# Fitting a minibinder to a gamma-glutamylcyclotransferase family protein

How can a small protein cover greasy and aromatic side chains while also satisfying the charged groups beside them? That is the problem posed by this site on a gamma-glutamylcyclotransferase family protein from Desulfolutivibrio sulfodismutans.

Target sequence: MTGDGEAPTLIFVYGTLRRGFCNHHLVRRAGFLGRGETVERLVMHVAGQIPFVHAAEAAYPIVGEVYAVDAATLAALDRLEDHPHWYVRTLATIRMEDGRDLAAQIYLCRRPEGRRAPGGDYAGLPGIL

Starting binder, 63 residues: MKKRISEEQAEKIAEMLALFLESDSNELMIPIRLLDENGEEEERPAYYAIRKVGDGFEIEQIA

The two are predicted to dock like this:
């Protein structure tokens, strides 16, 4: 096993880690693979500015971005998201805009909190900037 | 009001602040597990926004 990131992890981000949102700095140096959406239908709830994606309801695809992250970046993301205590990093299939399906890790909340979103694109939700 | 955190959560805050301060981002949103009145960690974290404002910072619990 190496700690230098020779086998990067693909991470799908759908909220504050996306381009243009507050926590994006944690993935800014990571390899951007593109935009996509989950093949699995999931549900998003929002409390203030905080999105919570959960599998309790198969509502819609979740829109986001895929990054190839090294071990140090992955550790920082797990720290931020309080994995595995709060968010659980889970494998999902992402349909990329170019039509490919990639396996990537997504942070899912154990319990949905806040107002149910009408769709899976955090950037398009009312009150999100 | 006073909030209590474990040493592990204090270390998390220090690490996330260091990364934030090295970046050009103006806001960090971070979940922090608080200690209850019995000194046990609450399951649901509190969310804080830390924002760069002038030469200083603001901290606000947002969720």
């Amino acid at each position: 096993m190496t700690g230098d990131g020779e086998a990067p992890t693909l991470i799908f981000v759908y909220g504050t880690l996306r381009r243009g949102f507050c926590n994006h700095h944690l993935v800014r140096r990571a390899g951007f693979l593109g935009r996509g959406e989950t093949v699995e239908r999931l549900v998003m709830h929002v409390a203030g500015q905080i999105p919570f994606v959960h599998a309790a309801e198969a509502a819609y695809p979740i829109v986001g971005e895929v990054y190839a992250v090294d071990a140090a970046t992955l550790a920082a993301l797990d720290r931020l998201e309080d994995h595995p205590h709060w968010y659980v990093r889970t494998l999902a299939t992402i349909r990329m805009e170019d039509g490919r399906d990639l396996a990537a890790q997504i942070y899912l909340c154990r319990r949905p909190e806040g107002r149910r979103a009408p769709g899976g694109d955090y950037a398009g939700l009312p009150g999100i900037l | 009001m006073k909030k209590r955190i474990s040493e592990e959560q204090a270390e998390k805050i220090a690490e996330m602040l260091a990364l934030f301060l090295e970046s050009d981002s103006n806001e960090l949103m971070i979940p922090i597990r608080l200690l209850d009145e019995n000194g046990e960690e609450e399951e649901r974290p509190a969310y804080y926004a830390i924002r760069k404002v002038g030469d200083g910072f603001e901290i606000e619990q947002i969720a």

Every structure and binding verdict here comes from computation, not experiment. Each candidate is built on, and compared with, the baseline: the best design so far.

## 1. Positions 29 and 47

What happens with valine in place of Met29 and methionine in place of Tyr47? The binder's Met29 lies against target Cys22, Gln49 and Ile50, while Tyr47 contacts target Ile50 and Phe52 and hydrogen-bonds to Trp86 and Tyr87.

Computed binding drops sharply. Val29 loses Gln49 and Ile50, and Met47 retains only Ile50. Either substitution could be responsible.

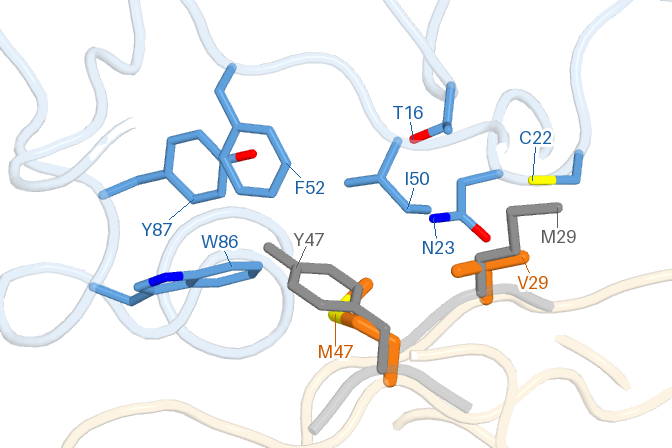
Val29 and Met47 near target Cys22, Ile50, Phe52, Trp86 and Tyr87, with old side chains gray, new ones orange and target residues blue. Here and below, any dashes link polar atoms that lie close in one sampled model; the text goes by what most predictions agree on, which may be fewer bonds.

## 2. Position 45

How does isoleucine fare in place of Pro45, a binder loop residue resting on target Trp86?

The candidate ranks worse. Ile45 touches both Trp86 and Asp82 of the target, but binder Arg44 loses Trp86 and Met29 loses Ile50. Proline's rigid ring may help position the loop.

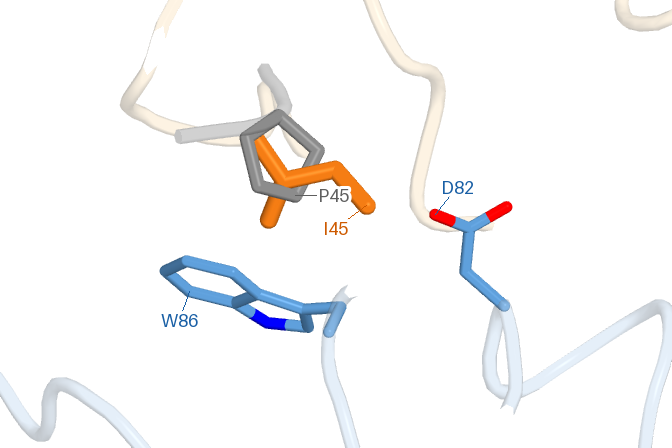
Isoleucine in place of Pro45, beside target Asp82 and Trp86.

## 3. Position 47

What about alanine in place of Tyr47, the strand residue linking the binder to target Ile50, Phe52, Trp86 and Tyr87?

The modelled interface deteriorates badly. Ala47 only grazes Ile50, and binder Ile62 loses that contact too. A methyl group apparently cannot replace the ring's surface or the hydroxyl's hydrogen bonds.

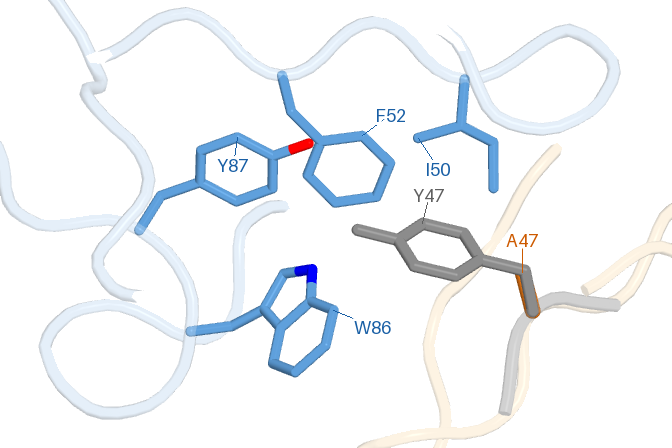
Alanine in place of Tyr47, with target Ile50, Phe52, Trp86 and Tyr87.

## 4. Position 33

What does lysine do in place of Arg33? This binder loop residue forms a salt bridge with target Asp82 and lies against both it and His85.

Computed binding goes down. Lys33 keeps the salt bridge but loses the packing, suggesting that arginine's broad, flat tip contributes more than charge.

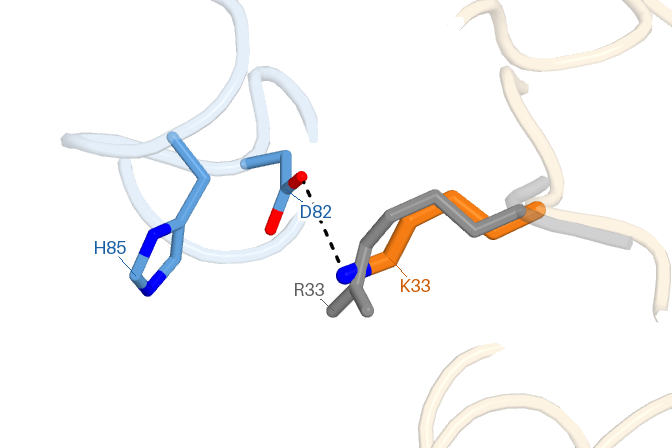
Lysine in place of Arg33, near target Asp82 and His85.

## 5. Position 47

How does the binder respond to asparagine in place of Tyr47, with its hydrogen bonds to target Trp86 and Tyr87?

The substitution is computed to be unfavorable. Asn47 touches only target Ile50. Its amide can form hydrogen bonds, but is probably too short to reach tyrosine's partners.

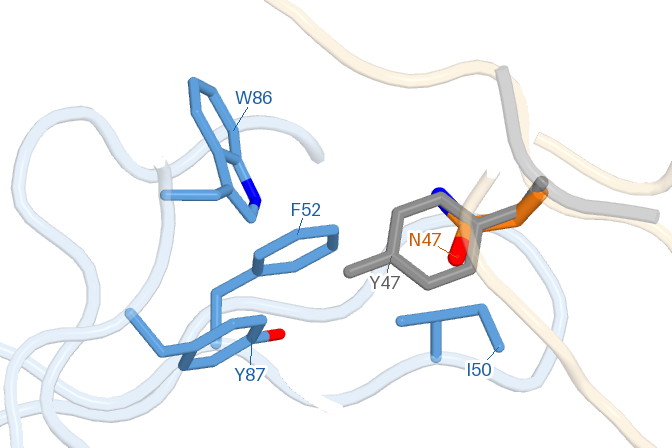
Asparagine in place of Tyr47, with target Ile50, Phe52, Trp86 and Tyr87.

## 6. Position 16

What comes of phenylalanine in place of Met16, which extends from the binder's helix to target Ala76 and Leu80?

The modelled interface improves, and this candidate becomes the baseline. Phe16 keeps both contacts and adds target Leu26 and Arg79. The ring likely fills this largely nonpolar patch more completely, outweighing a lost salt bridge between binder Glu8 and Arg79.

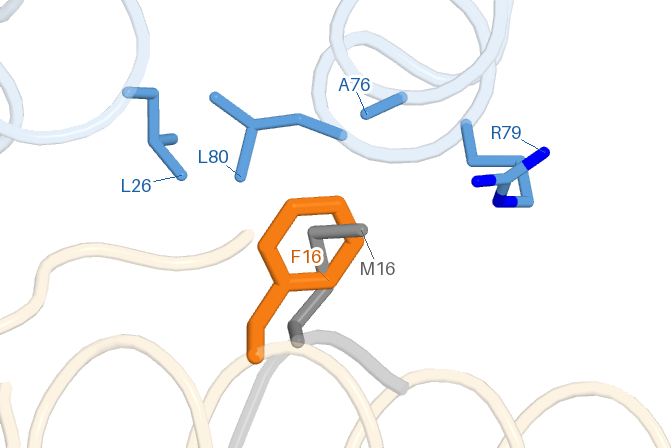
Phenylalanine in place of Met16, among target Leu26, Ala76, Arg79 and Leu80.

## 7. Position 31

What changes with asparagine in place of Pro31, a binder strand residue that leans on target Leu80?

Computed binding goes up, so Asn31 joins Phe16 in the baseline. It hydrogen-bonds to the backbone of Leu80, plausibly satisfying a polar group that proline could not.

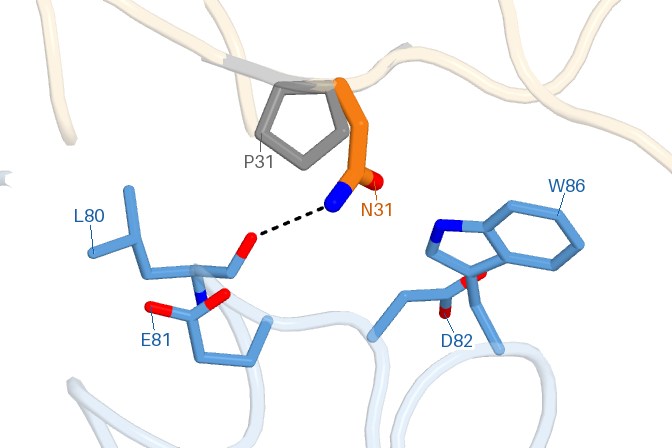
Asparagine in place of Pro31, near target Leu80, Glu81, Asp82 and Trp86.

## 8. Position 19

How does phenylalanine perform in place of Leu19, the binder helix residue that meets target Leu26?

The ranking hardly moves, and Leu19 stays. Phe19 also contacts only Leu26, so the extra bulk seems to find nothing more to cover.

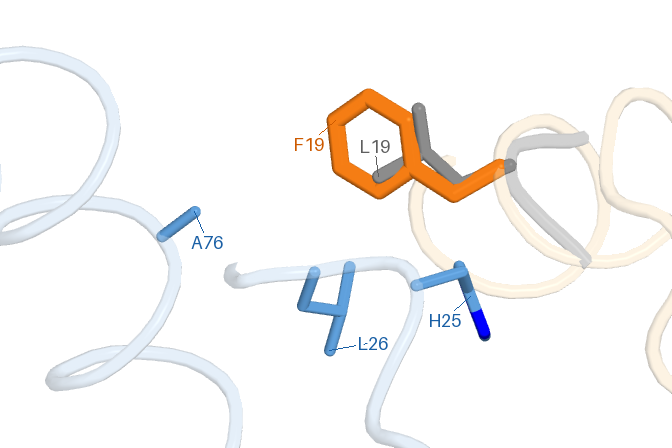
Phenylalanine in place of Leu19, near target His25, Leu26 and Ala76.

## 9. Position 20

What follows from leucine in place of Phe20, a binder helix residue that just brushes target His25?

Computed binding is essentially unchanged, and the baseline stands. Leu20 is equally marginal to the interface, which probably explains the indifference.

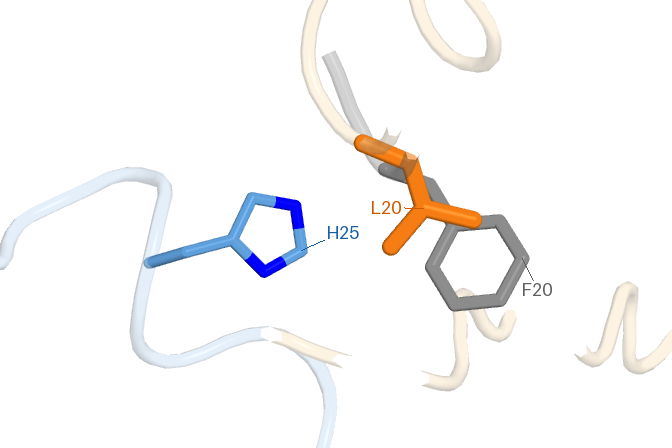
Leucine in place of Phe20, beside target His25.

## 10. Position 24

What happens with glutamate in place of Asp24, whose salt bridge ties a binder loop to target Arg28?

The candidate ranks about level and is not adopted. Glu24 has no lasting target contact, and binder Glu43 loses its bridge to target Arg111. These ion pairs may be worth little, as is common when water competes for the charges.

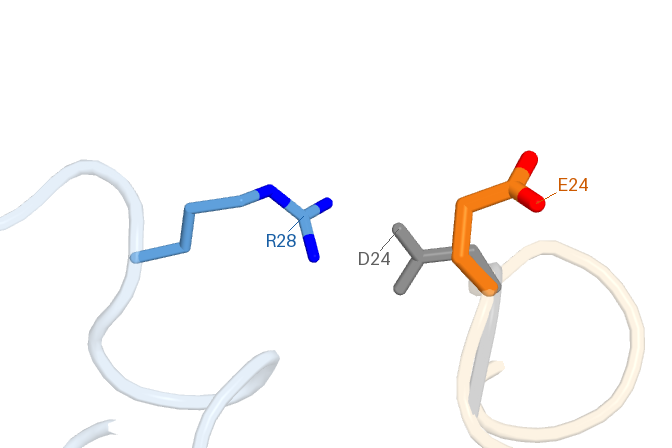
Glutamate in place of Asp24, near target Arg28.

## 11. Positions 27 and 47

What is the effect of isoleucine in place of Glu27 with tryptophan in place of Tyr47? Binder Glu27 touches target Cys22, while Tyr47 sits against target Ile50, Phe52 and Trp86 and hydrogen-bonds to Trp86 and Tyr87.

Together they are computed to be unfavorable. Ile27 still meets Cys22, and Trp47 contacts all four of tyrosine's partners but makes neither hydrogen bond. That loss is a plausible cause, though Ile27 cannot be cleared.

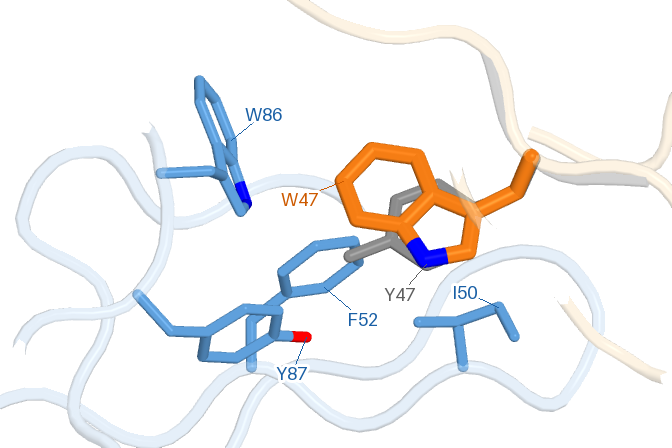
Tryptophan in place of Tyr47, with target Ile50, Phe52, Trp86 and Tyr87.

## 12. Positions 20 and 63

How about leucine in place of both Phe20 and Ala63? Binder Phe20 skims target His25, and Ala63, which ends the last strand, touches target Ala47.

This candidate ranks better, and both substitutions enter the baseline. Leu20 remains peripheral, while Leu63 reaches target Ile50 and Phe52 as well as Ala47. Since Leu20 alone made little difference, the gain probably comes from Leu63 covering this nonpolar surface. Nearby in the chain to Leu20, binder Ser25 moves its hydrogen bond from target Cys22 to His25, and Asp24 releases target Arg28.

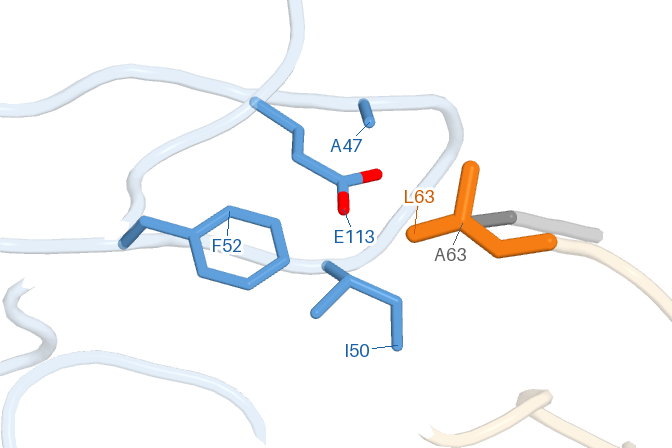
Leucine in place of Ala63, with target Ala47, Ile50, Phe52 and Glu113.

## 13. Position 30

What does leucine bring in place of Ile30, a binder strand residue now in only faint contact with target Leu80?

The modelled interface is neither better nor worse, so Ile30 remains. Leu30 is just as weakly engaged, and the choice between these isomers appears unimportant.

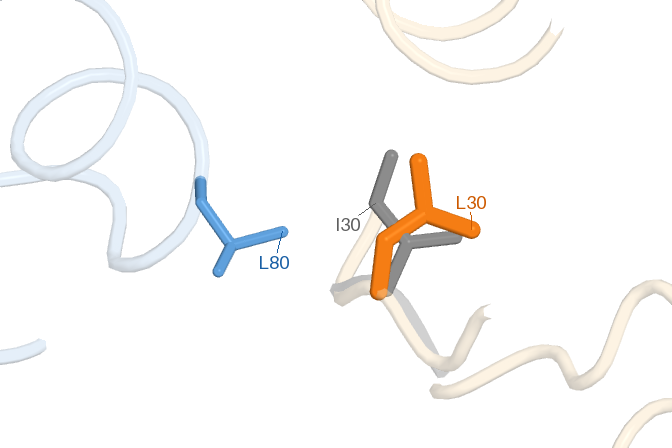
Leucine in place of Ile30, beside target Leu80.

## 14. Positions 16 and 33

What results from valine in place of Phe16 and histidine in place of Arg33? Binder Phe16 covers target Leu26, Ala76, Arg79 and Leu80, and Arg33 pairs with target Asp82.

Computed binding falls steeply. Val16 makes no consistent target contact, and His33 offers Asp82 a hydrogen bond instead of a salt bridge. Both losses may matter, but their shares are unknown.

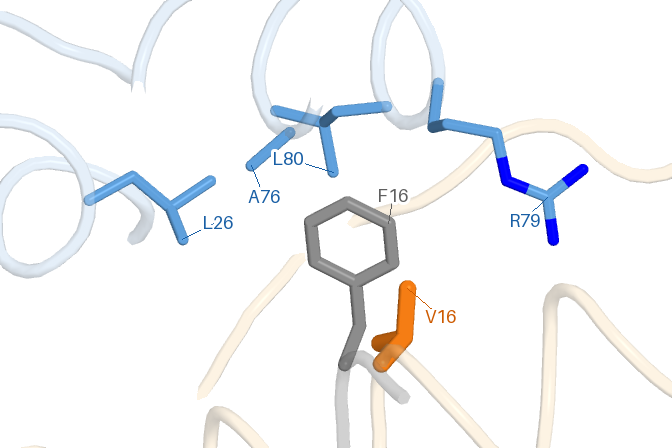
Valine in place of Phe16, with target Leu26, Ala76, Arg79 and Leu80.

## 15. Position 16

How does aspartate fare in place of Phe16, the binder's ring against target Leu26, Ala76, Leu80 and the positively charged Arg79?

It ranks worse. Asp16 forms a salt bridge with Arg79 but gives up the packing, and binder Leu19 loses Leu26. An ion pair seems a poor trade for nonpolar coverage here.

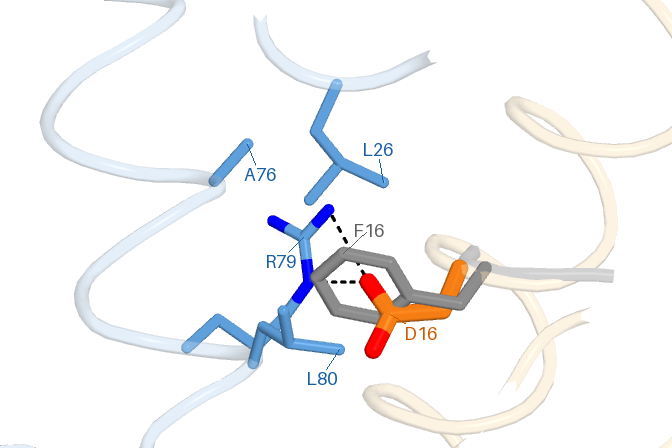
Aspartate in place of Phe16, with target Leu26, Ala76, Arg79 and Leu80.

## 16. Position 19

What about alanine in place of Leu19, the binder residue resting on target Leu26?

Computed binding holds roughly steady, and the baseline is retained. Ala19 scarcely reaches target His25 and Leu26. With larger and smaller residues both tolerated, this position appears to contribute little.

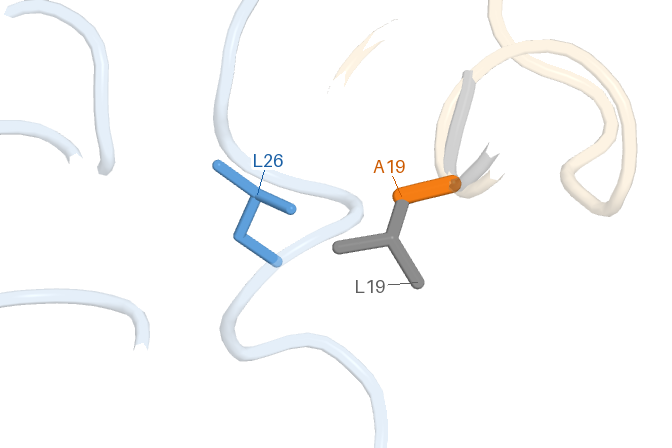
Alanine in place of Leu19, beside target Leu26.

## What this target wants

The best design is candidate 12, carrying Phe16, Leu20, Asn31 and Leu63. It ranks far better than the start, and its interface is predicted with confidence.

Final sequence: MKKRISEEQAEKIAEFLALLLESDSNELMINIRLLDENGEEEERPAYYAIRKVGDGFEIEQIL

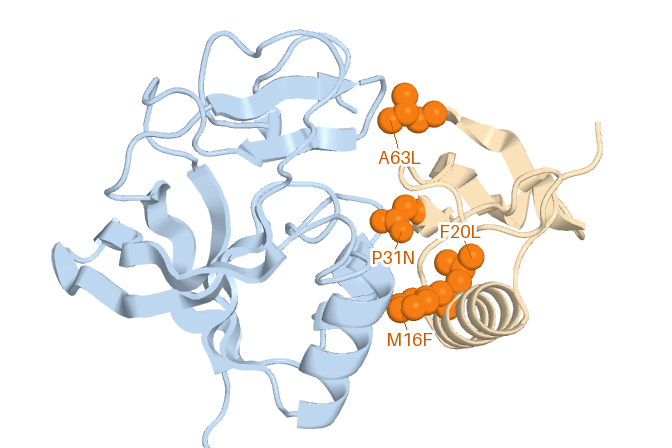
The final complex, with the target pale blue, the binder pale orange and side chains that differ from the start as orange spheres.

The predictions favor large nonpolar side chains on two patches: phenylalanine at binder position 16 against target Leu26, Ala76, Arg79 and Leu80, and leucine at 63 against target Ala47, Ile50 and Phe52. Binder position 47 does best with tyrosine, which combines packing on that second patch with hydrogen bonds to target Trp86 and Tyr87.

The models also prefer binder Asn31 for the backbone of target Leu80, Arg33 for target Asp82, and Pro45 against target Trp86. Binder Met29 makes several contacts, but was never changed alone. Positions 19, 20, 24 and 30 tolerate the substitutions tried.

On this computed evidence, avoid shrinking Tyr47 or losing its hydrogen bonds, putting an acid at position 16, replacing Pro45 with isoleucine, or treating lysine as equivalent to Arg33.